The site on this target, a VapC family toxin from a type II toxin-antitoxin system of Thermodesulfobacteriota, mixes greasy helical side chains with polar groups and exposed backbone. A nanobody must cover the nonpolar surface without stranding groups that would otherwise hydrogen-bond to water. All structures and outcomes here are computed, so any statement about binding is a prediction drawn from a modelled interface.

Target: MSCLLDTHALLWTLFDPSRLGTKATDCIQNPDVTVSVSIVSLWEISLKYATGKLELSGVVPDDFPAIVRQSGFELLPIDACDAATFHHLPRMEHKDPFDRLIIWQAISHKLTLISHDSAFAAYRKLGLKVLW

Starting nanobody: QVQLVESGGGLVQAGGSLRLSCAASRRARGTMTMAWFRQAPGKEREFVAKIIWINGRTTYGDSVKGRFTISRDKGKNTVYLQMDSLKPEDTAVYYCAALKTFPDSVSEDGYAYWGQGTQVTVSS

Numbering is sequential along each chain, not by an antibody scheme. Changed residues are the nanobody's, and the residues they contact are the target's. Each variant is made from, and compared with, the best design so far, called the parent.

## Variant 1: position 54

I54→N replaces a CDR2 isoleucine that rests against the target's D63, I67 and Q70. The modelled interface deteriorates sharply, leaving no reliable placement for the nanobody. Asparagine is similar in size, so the likely fault is a polar amide over nonpolar I67.

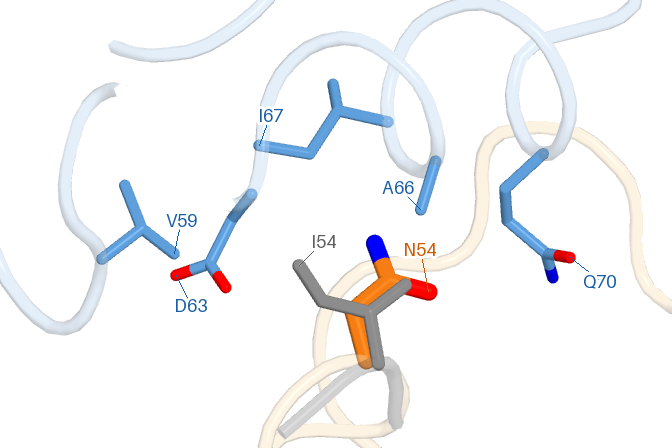
I54→N overlaid on the parent's pose near V59, D63, A66, I67 and Q70, with the old side chain gray, the new one orange and target residues blue. Each close-up shows one of several predicted models, with close polar atoms joined by dashes; only those that persist from model to model count as bonds in the text.

## Variant 2: position 30

G30→F adds a ring to a CDR1 glycine whose backbone hydrogen-bonds to that of Q70. This is expected to reduce affinity greatly, and the pose becomes uncertain. The close backbone approach may need glycine's small size or flexibility.

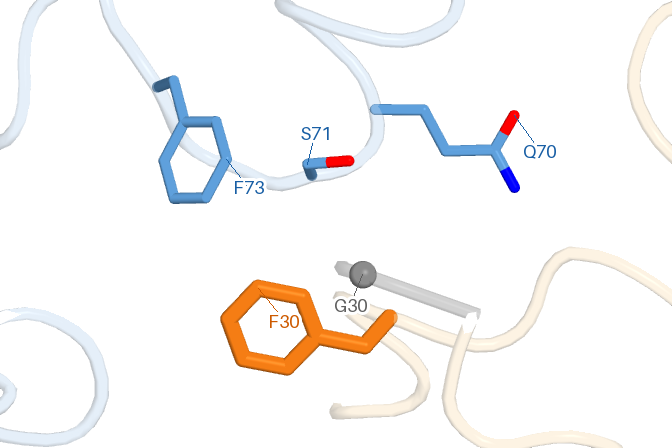
G30→F with target Q70, S71 and F73.

## Variant 3: positions 29 and 30

R29→Y/G30→V alters the same glycine and its neighbour, which lies against S71 and G72. The modelled interface deteriorates badly, with no dependable pose. Losing glycine could suffice, though the tyrosine's share is unknown.

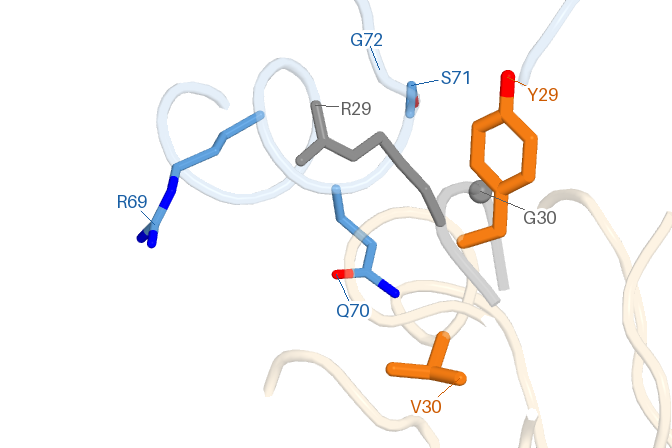
R29→Y/G30→V overlaid on the parent's pose near R69, Q70, S71 and G72.

## Variant 4: positions 29 and 57

R29→L/R57→S removes the arginine covering S71 and G72 and a CDR2 arginine that grazes G58. A large reduction in affinity is expected, and no clear binding mode remains. Either lost contact, or the lost positive charge, could be responsible.

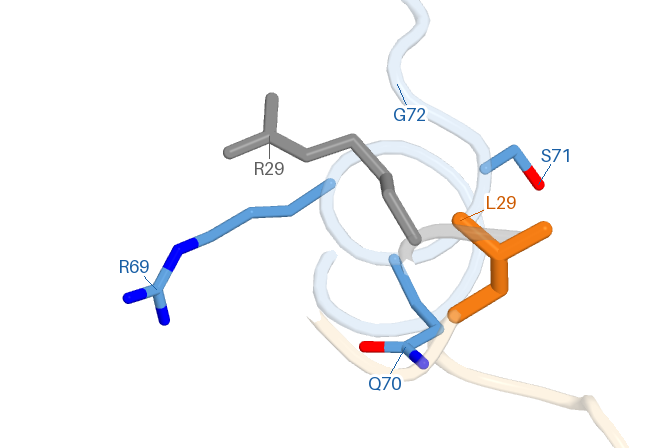
R29→L overlaid on the parent's pose near R69, Q70, S71 and G72.

## Variant 5: positions 28 and 31

In A28→T/T31→N, the original alanine only brushes Q70, while the threonine hydrogen-bonds to it through its own backbone. The modelled interface deteriorates severely and cannot be placed with confidence. Asparagine could make the same backbone bond, so the contacts do not explain this.

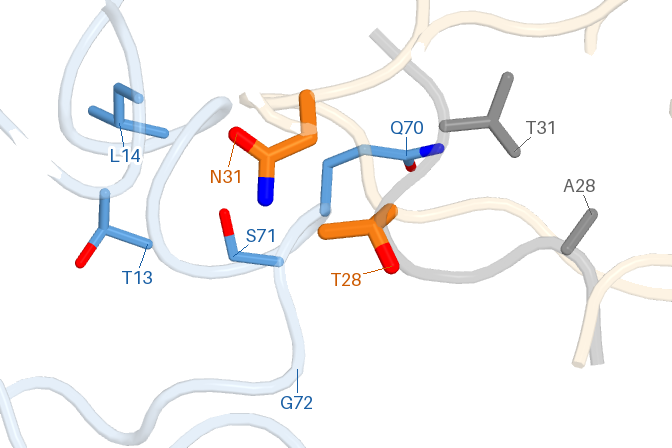
A28→T/T31→N overlaid on the parent's pose near T13, L14, Q70, S71 and G72.

## Variant 6: position 53

W53→T shrinks a CDR2 tryptophan lying against Q70. Affinity is expected to fall steeply, and the model settles on no firm pose. Threonine probably cannot replace the broad ring surface covering the glutamine.

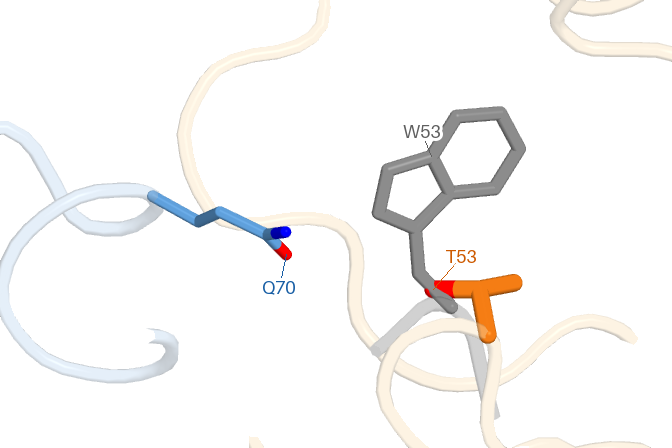
W53→T with target Q70.

## Variant 7: positions 99 and 102

L99→R/F102→L changes two CDR3 residues. L99 has no lasting target contact, whereas F102 makes a backbone-to-backbone hydrogen bond with L14 and sits against L14, F15, V59 and I67.

The modelled interface improves, and both changes pass into the new parent. L102 keeps the hydrogen bond and touches F15 and V59, while R99 makes no regular contact. This hydrophobic patch apparently does not need an aromatic partner, but the gain cannot be assigned to either change.

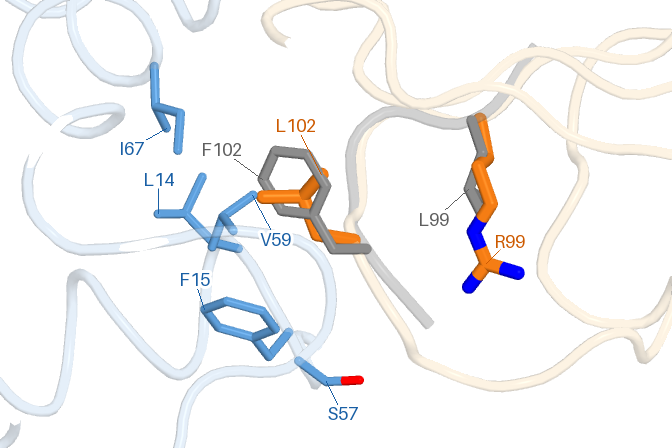
L99→R/F102→L with target L14, F15, S57, V59 and I67.

## Variant 8: position 55

N55→S shortens a CDR2 asparagine that, in this parent, hydrogen-bonds to D63 and the backbone of G58. The change is expected to reduce affinity heavily, and no trustworthy pose emerges. Serine is polar too, but probably cannot span both partners.

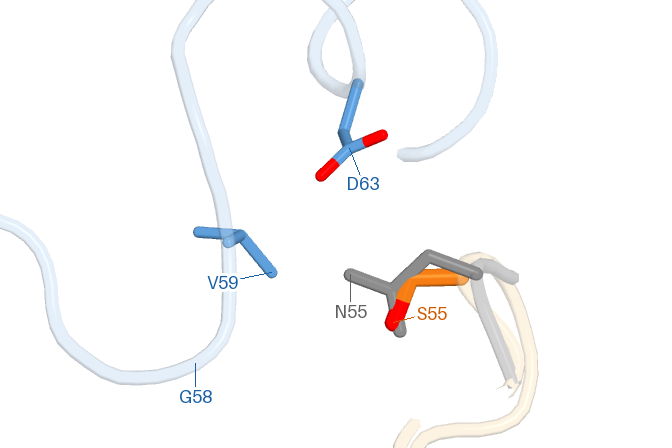
N55→S overlaid on the parent's pose near G58, V59 and D63.

## Variant 9: position 101

T101→V swaps a hydroxyl for a methyl on the CDR3 residue touching L14 and P17. The modelled interface deteriorates drastically, leaving the pose unresolved. The contacts offer no explanation, since valine should suit these nonpolar neighbours; the hydroxyl may help shape the loop.

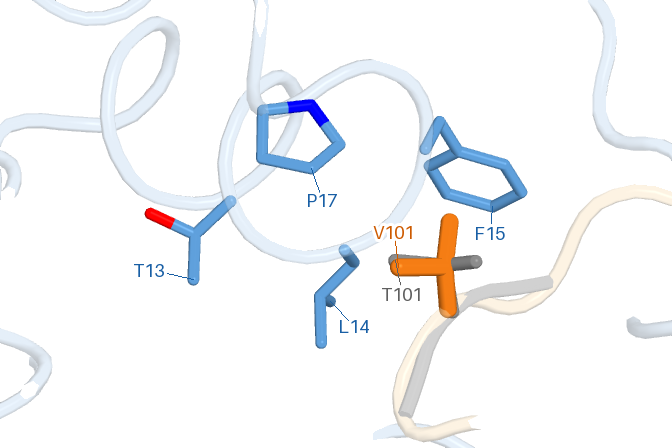
T101→V with target T13, L14, F15 and P17.

## Variant 10: positions 32 and 54

M32→L/I54→V alters two residues facing one target helix. CDR1's M32 touches I67, Q70 and S71, and I54 touches D63, A66, I67 and Q70.

The pair is expected to enhance affinity and is carried forward. L32 keeps I67 and Q70, and V54 keeps A66, I67 and Q70. Compact hydrophobic side chains may fit this helix more snugly, although neither change is tested alone.

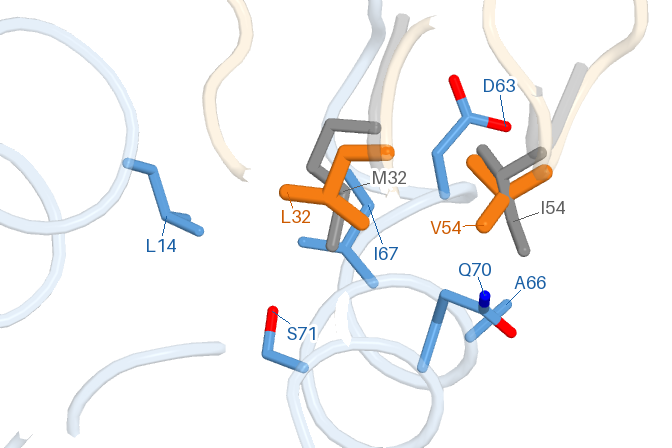
M32→L/I54→V with target L14, D63, A66, I67, Q70 and S71.

## Variant 11: position 32

L32→I moves the branch point of the side chain contacting I67 and Q70. The modelled interface deteriorates. I32 touches Q70 and S71 but loses I67, suggesting that branching next to the backbone steers it away from its hydrophobic partner.

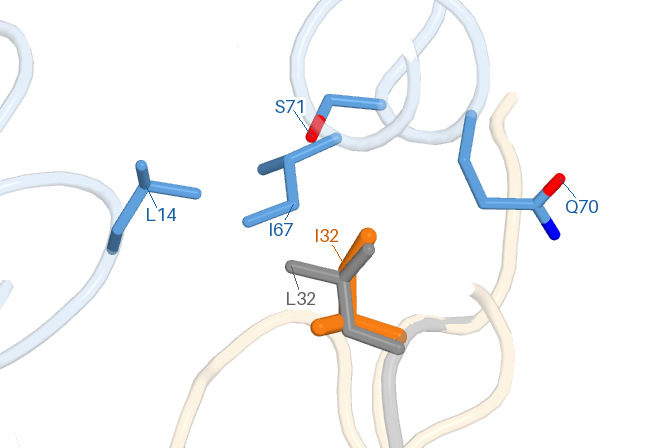
L32→I with target L14, I67, Q70 and S71.

## Variant 12: position 32

L32→E puts a carboxylate in place of the same leucine, beside I67 and Q70. Much weaker binding is predicted, with no credible pose. Burying a charge against I67 would probably cost hydration with little in return.

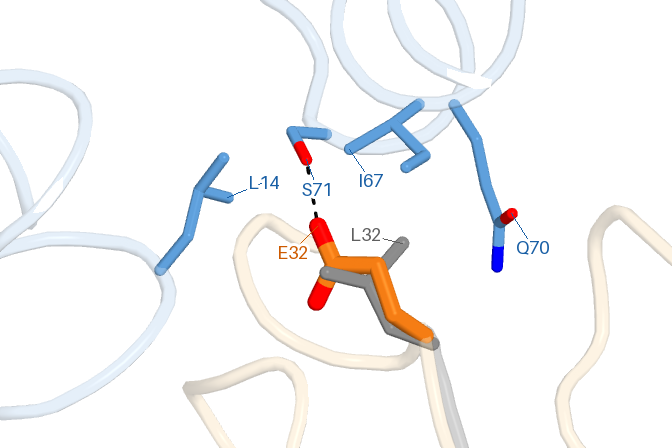
L32→E with target L14, I67, Q70 and S71.

## Variant 13: positions 102 and 103

L102→I/P103→R replaces a leucine that bonds to the L14 backbone and here contacts F15, V59 and I67, along with a proline lacking any consistent contact. The modelled interface is essentially unchanged, so the parent stays. I102 reproduces the leucine's contacts, and R103 only skims F15, D16 and P17. The patch seems to accept either isomer, unless the two changes offset each other.

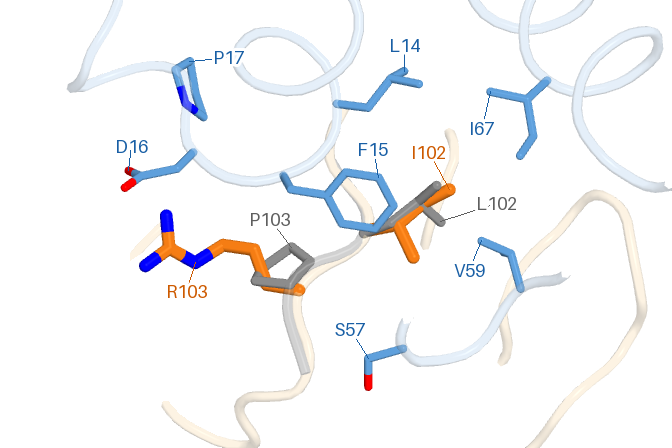
L102→I/P103→R with target L14, F15, D16, P17, S57, V59 and I67.

## Variant 14: position 54

V54→S puts a small hydroxyl side chain where valine meets A66, I67 and Q70. The modelled interface deteriorates sharply and loses its defined pose. Together with the asparagine result, this suggests that the helix needs a nonpolar partner here.

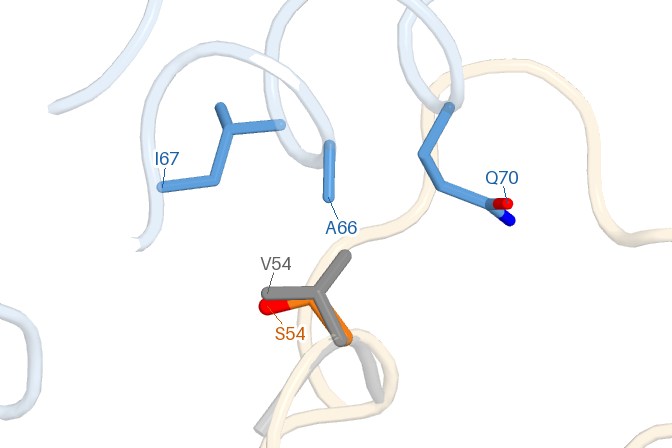
V54→S overlaid on the parent's pose near A66, I67 and Q70.

## Variant 15: position 31

T31→I makes the side chain larger and nonpolar at a residue whose backbone bonds to Q70. It is expected to enhance affinity, and this variant becomes the parent. The backbone bond persists, while a hydrogen bond from nanobody D104 to target S57 disappears. No new contact accounts for the gain; isoleucine may steady CDR1 in a suitable shape.

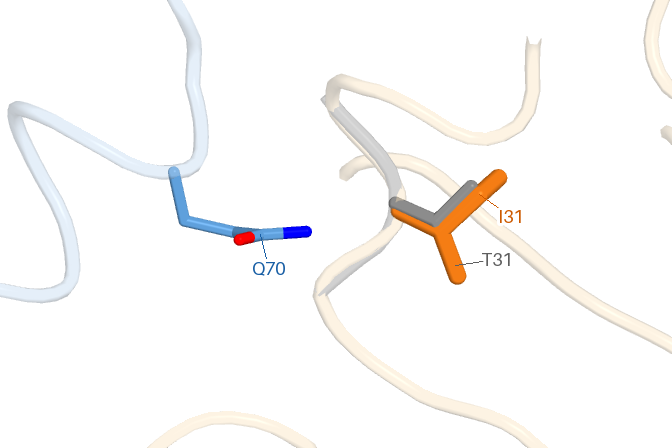
T31→I with target Q70.

## Variant 16: positions 32 and 53

L32→M/W53→S restores methionine where leucine meets I67 and Q70, and removes the ring lying against Q70. The modelled interface deteriorates. M32 keeps the leucine's contacts and adds S71, but S53 has no stable contact, and nanobody I52 loses touch with target V59. The missing ring is a plausible cause, given W53→T, though methionine may contribute.

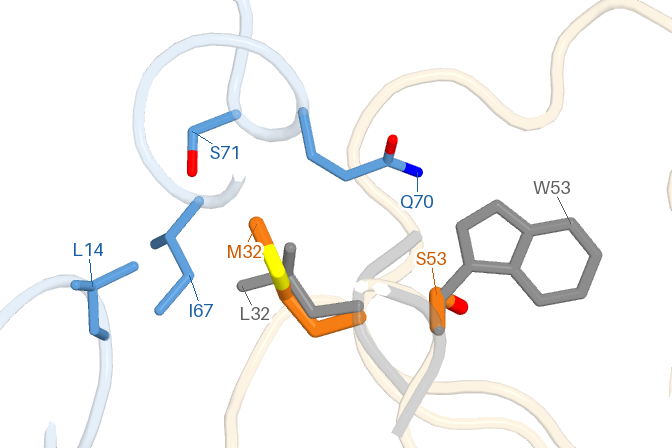
L32→M/W53→S with target L14, I67, Q70 and S71.

## Variant 17: positions 55 and 101

N55→W/T101→L enlarges both the asparagine bonded to G58 and D63 and the threonine against L14 and P17. A major reduction in affinity is expected, and the nanobody's placement becomes doubtful. Each position has already resisted a milder change, so either could be the cause.

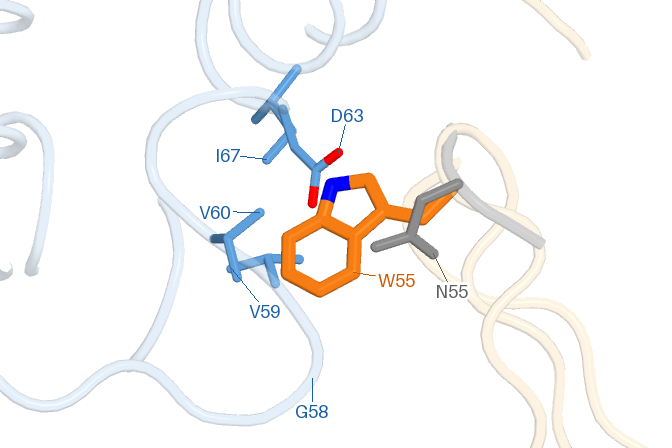
N55→W overlaid on the parent's pose near G58, V59, V60, D63 and I67.

## Variant 18: positions 32 and 102

L32→P/L102→V replaces the leucine against I67 and Q70 and the one that bonds to L14 and touches F15 and V59. The modelled interface deteriorates greatly, with no convincing pose. Proline may distort CDR1, and valine may be too short for its patch, but their effects cannot be separated.

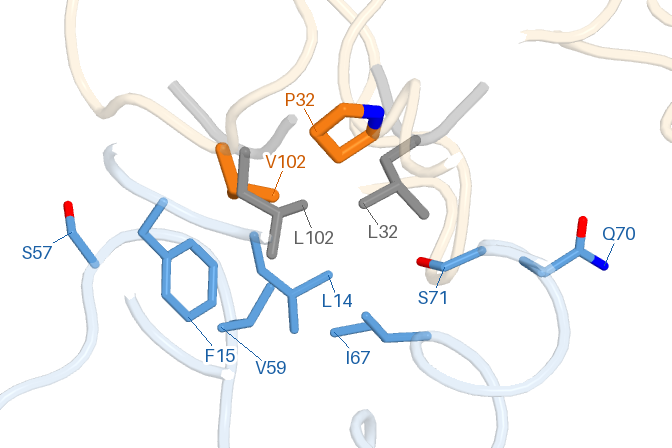
L32→P/L102→V with target L14, F15, S57, V59, I67, Q70 and S71.

## What the target favors

The best design is variant 15, carrying T31→I/M32→L/I54→V/L99→R/F102→L. Its modelled interface is confident and greatly improved over the start.

Final nanobody: QVQLVESGGGLVQAGGSLRLSCAASRRARGILTMAWFRQAPGKEREFVAKIIWVNGRTTYGDSVKGRFTISRDKGKNTVYLQMDSLKPEDTAVYYCAARKTLPDSVSEDGYAYWGQGTQVTVSS

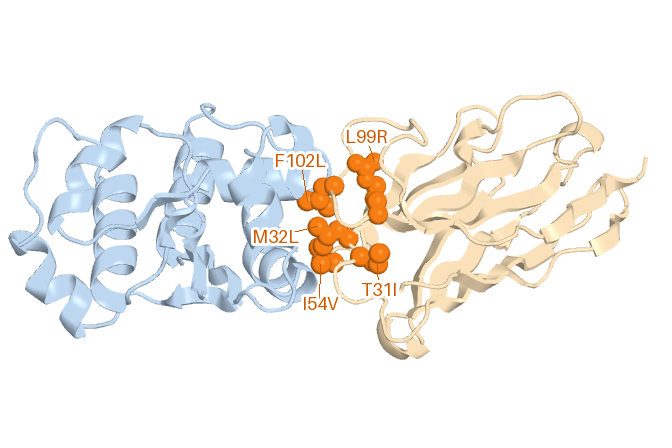
The final complex, with the target pale blue, the nanobody pale orange and side chains that differ from the start as orange spheres.

The predictions favor hydrophobic cover on the target helix bearing A66, I67 and Q70, supplied by leucine at nanobody position 32, valine or isoleucine at 54, and tryptophan at 53. Target Q70 also takes hydrogen bonds from the backbone of positions 30 and 31, where glycine and isoleucine respectively do best.

On the neighbouring surface, the predictions favor a sizeable nonpolar residue at 102, such as leucine, against target F15 and V59, with its backbone bonded to L14. They also favor keeping threonine at 101, beside L14 and P17, and asparagine at 55, bridging G58 and D63.

They argue against polar residues at 54, charge or branching near the backbone at 32, bulk at 30 and small residues at 53. Replacing nanobody R29 or R57 also looks risky, though that evidence comes only from paired changes. Even conservative swaps need care, since N55→S and T101→V are each predicted to reduce affinity greatly.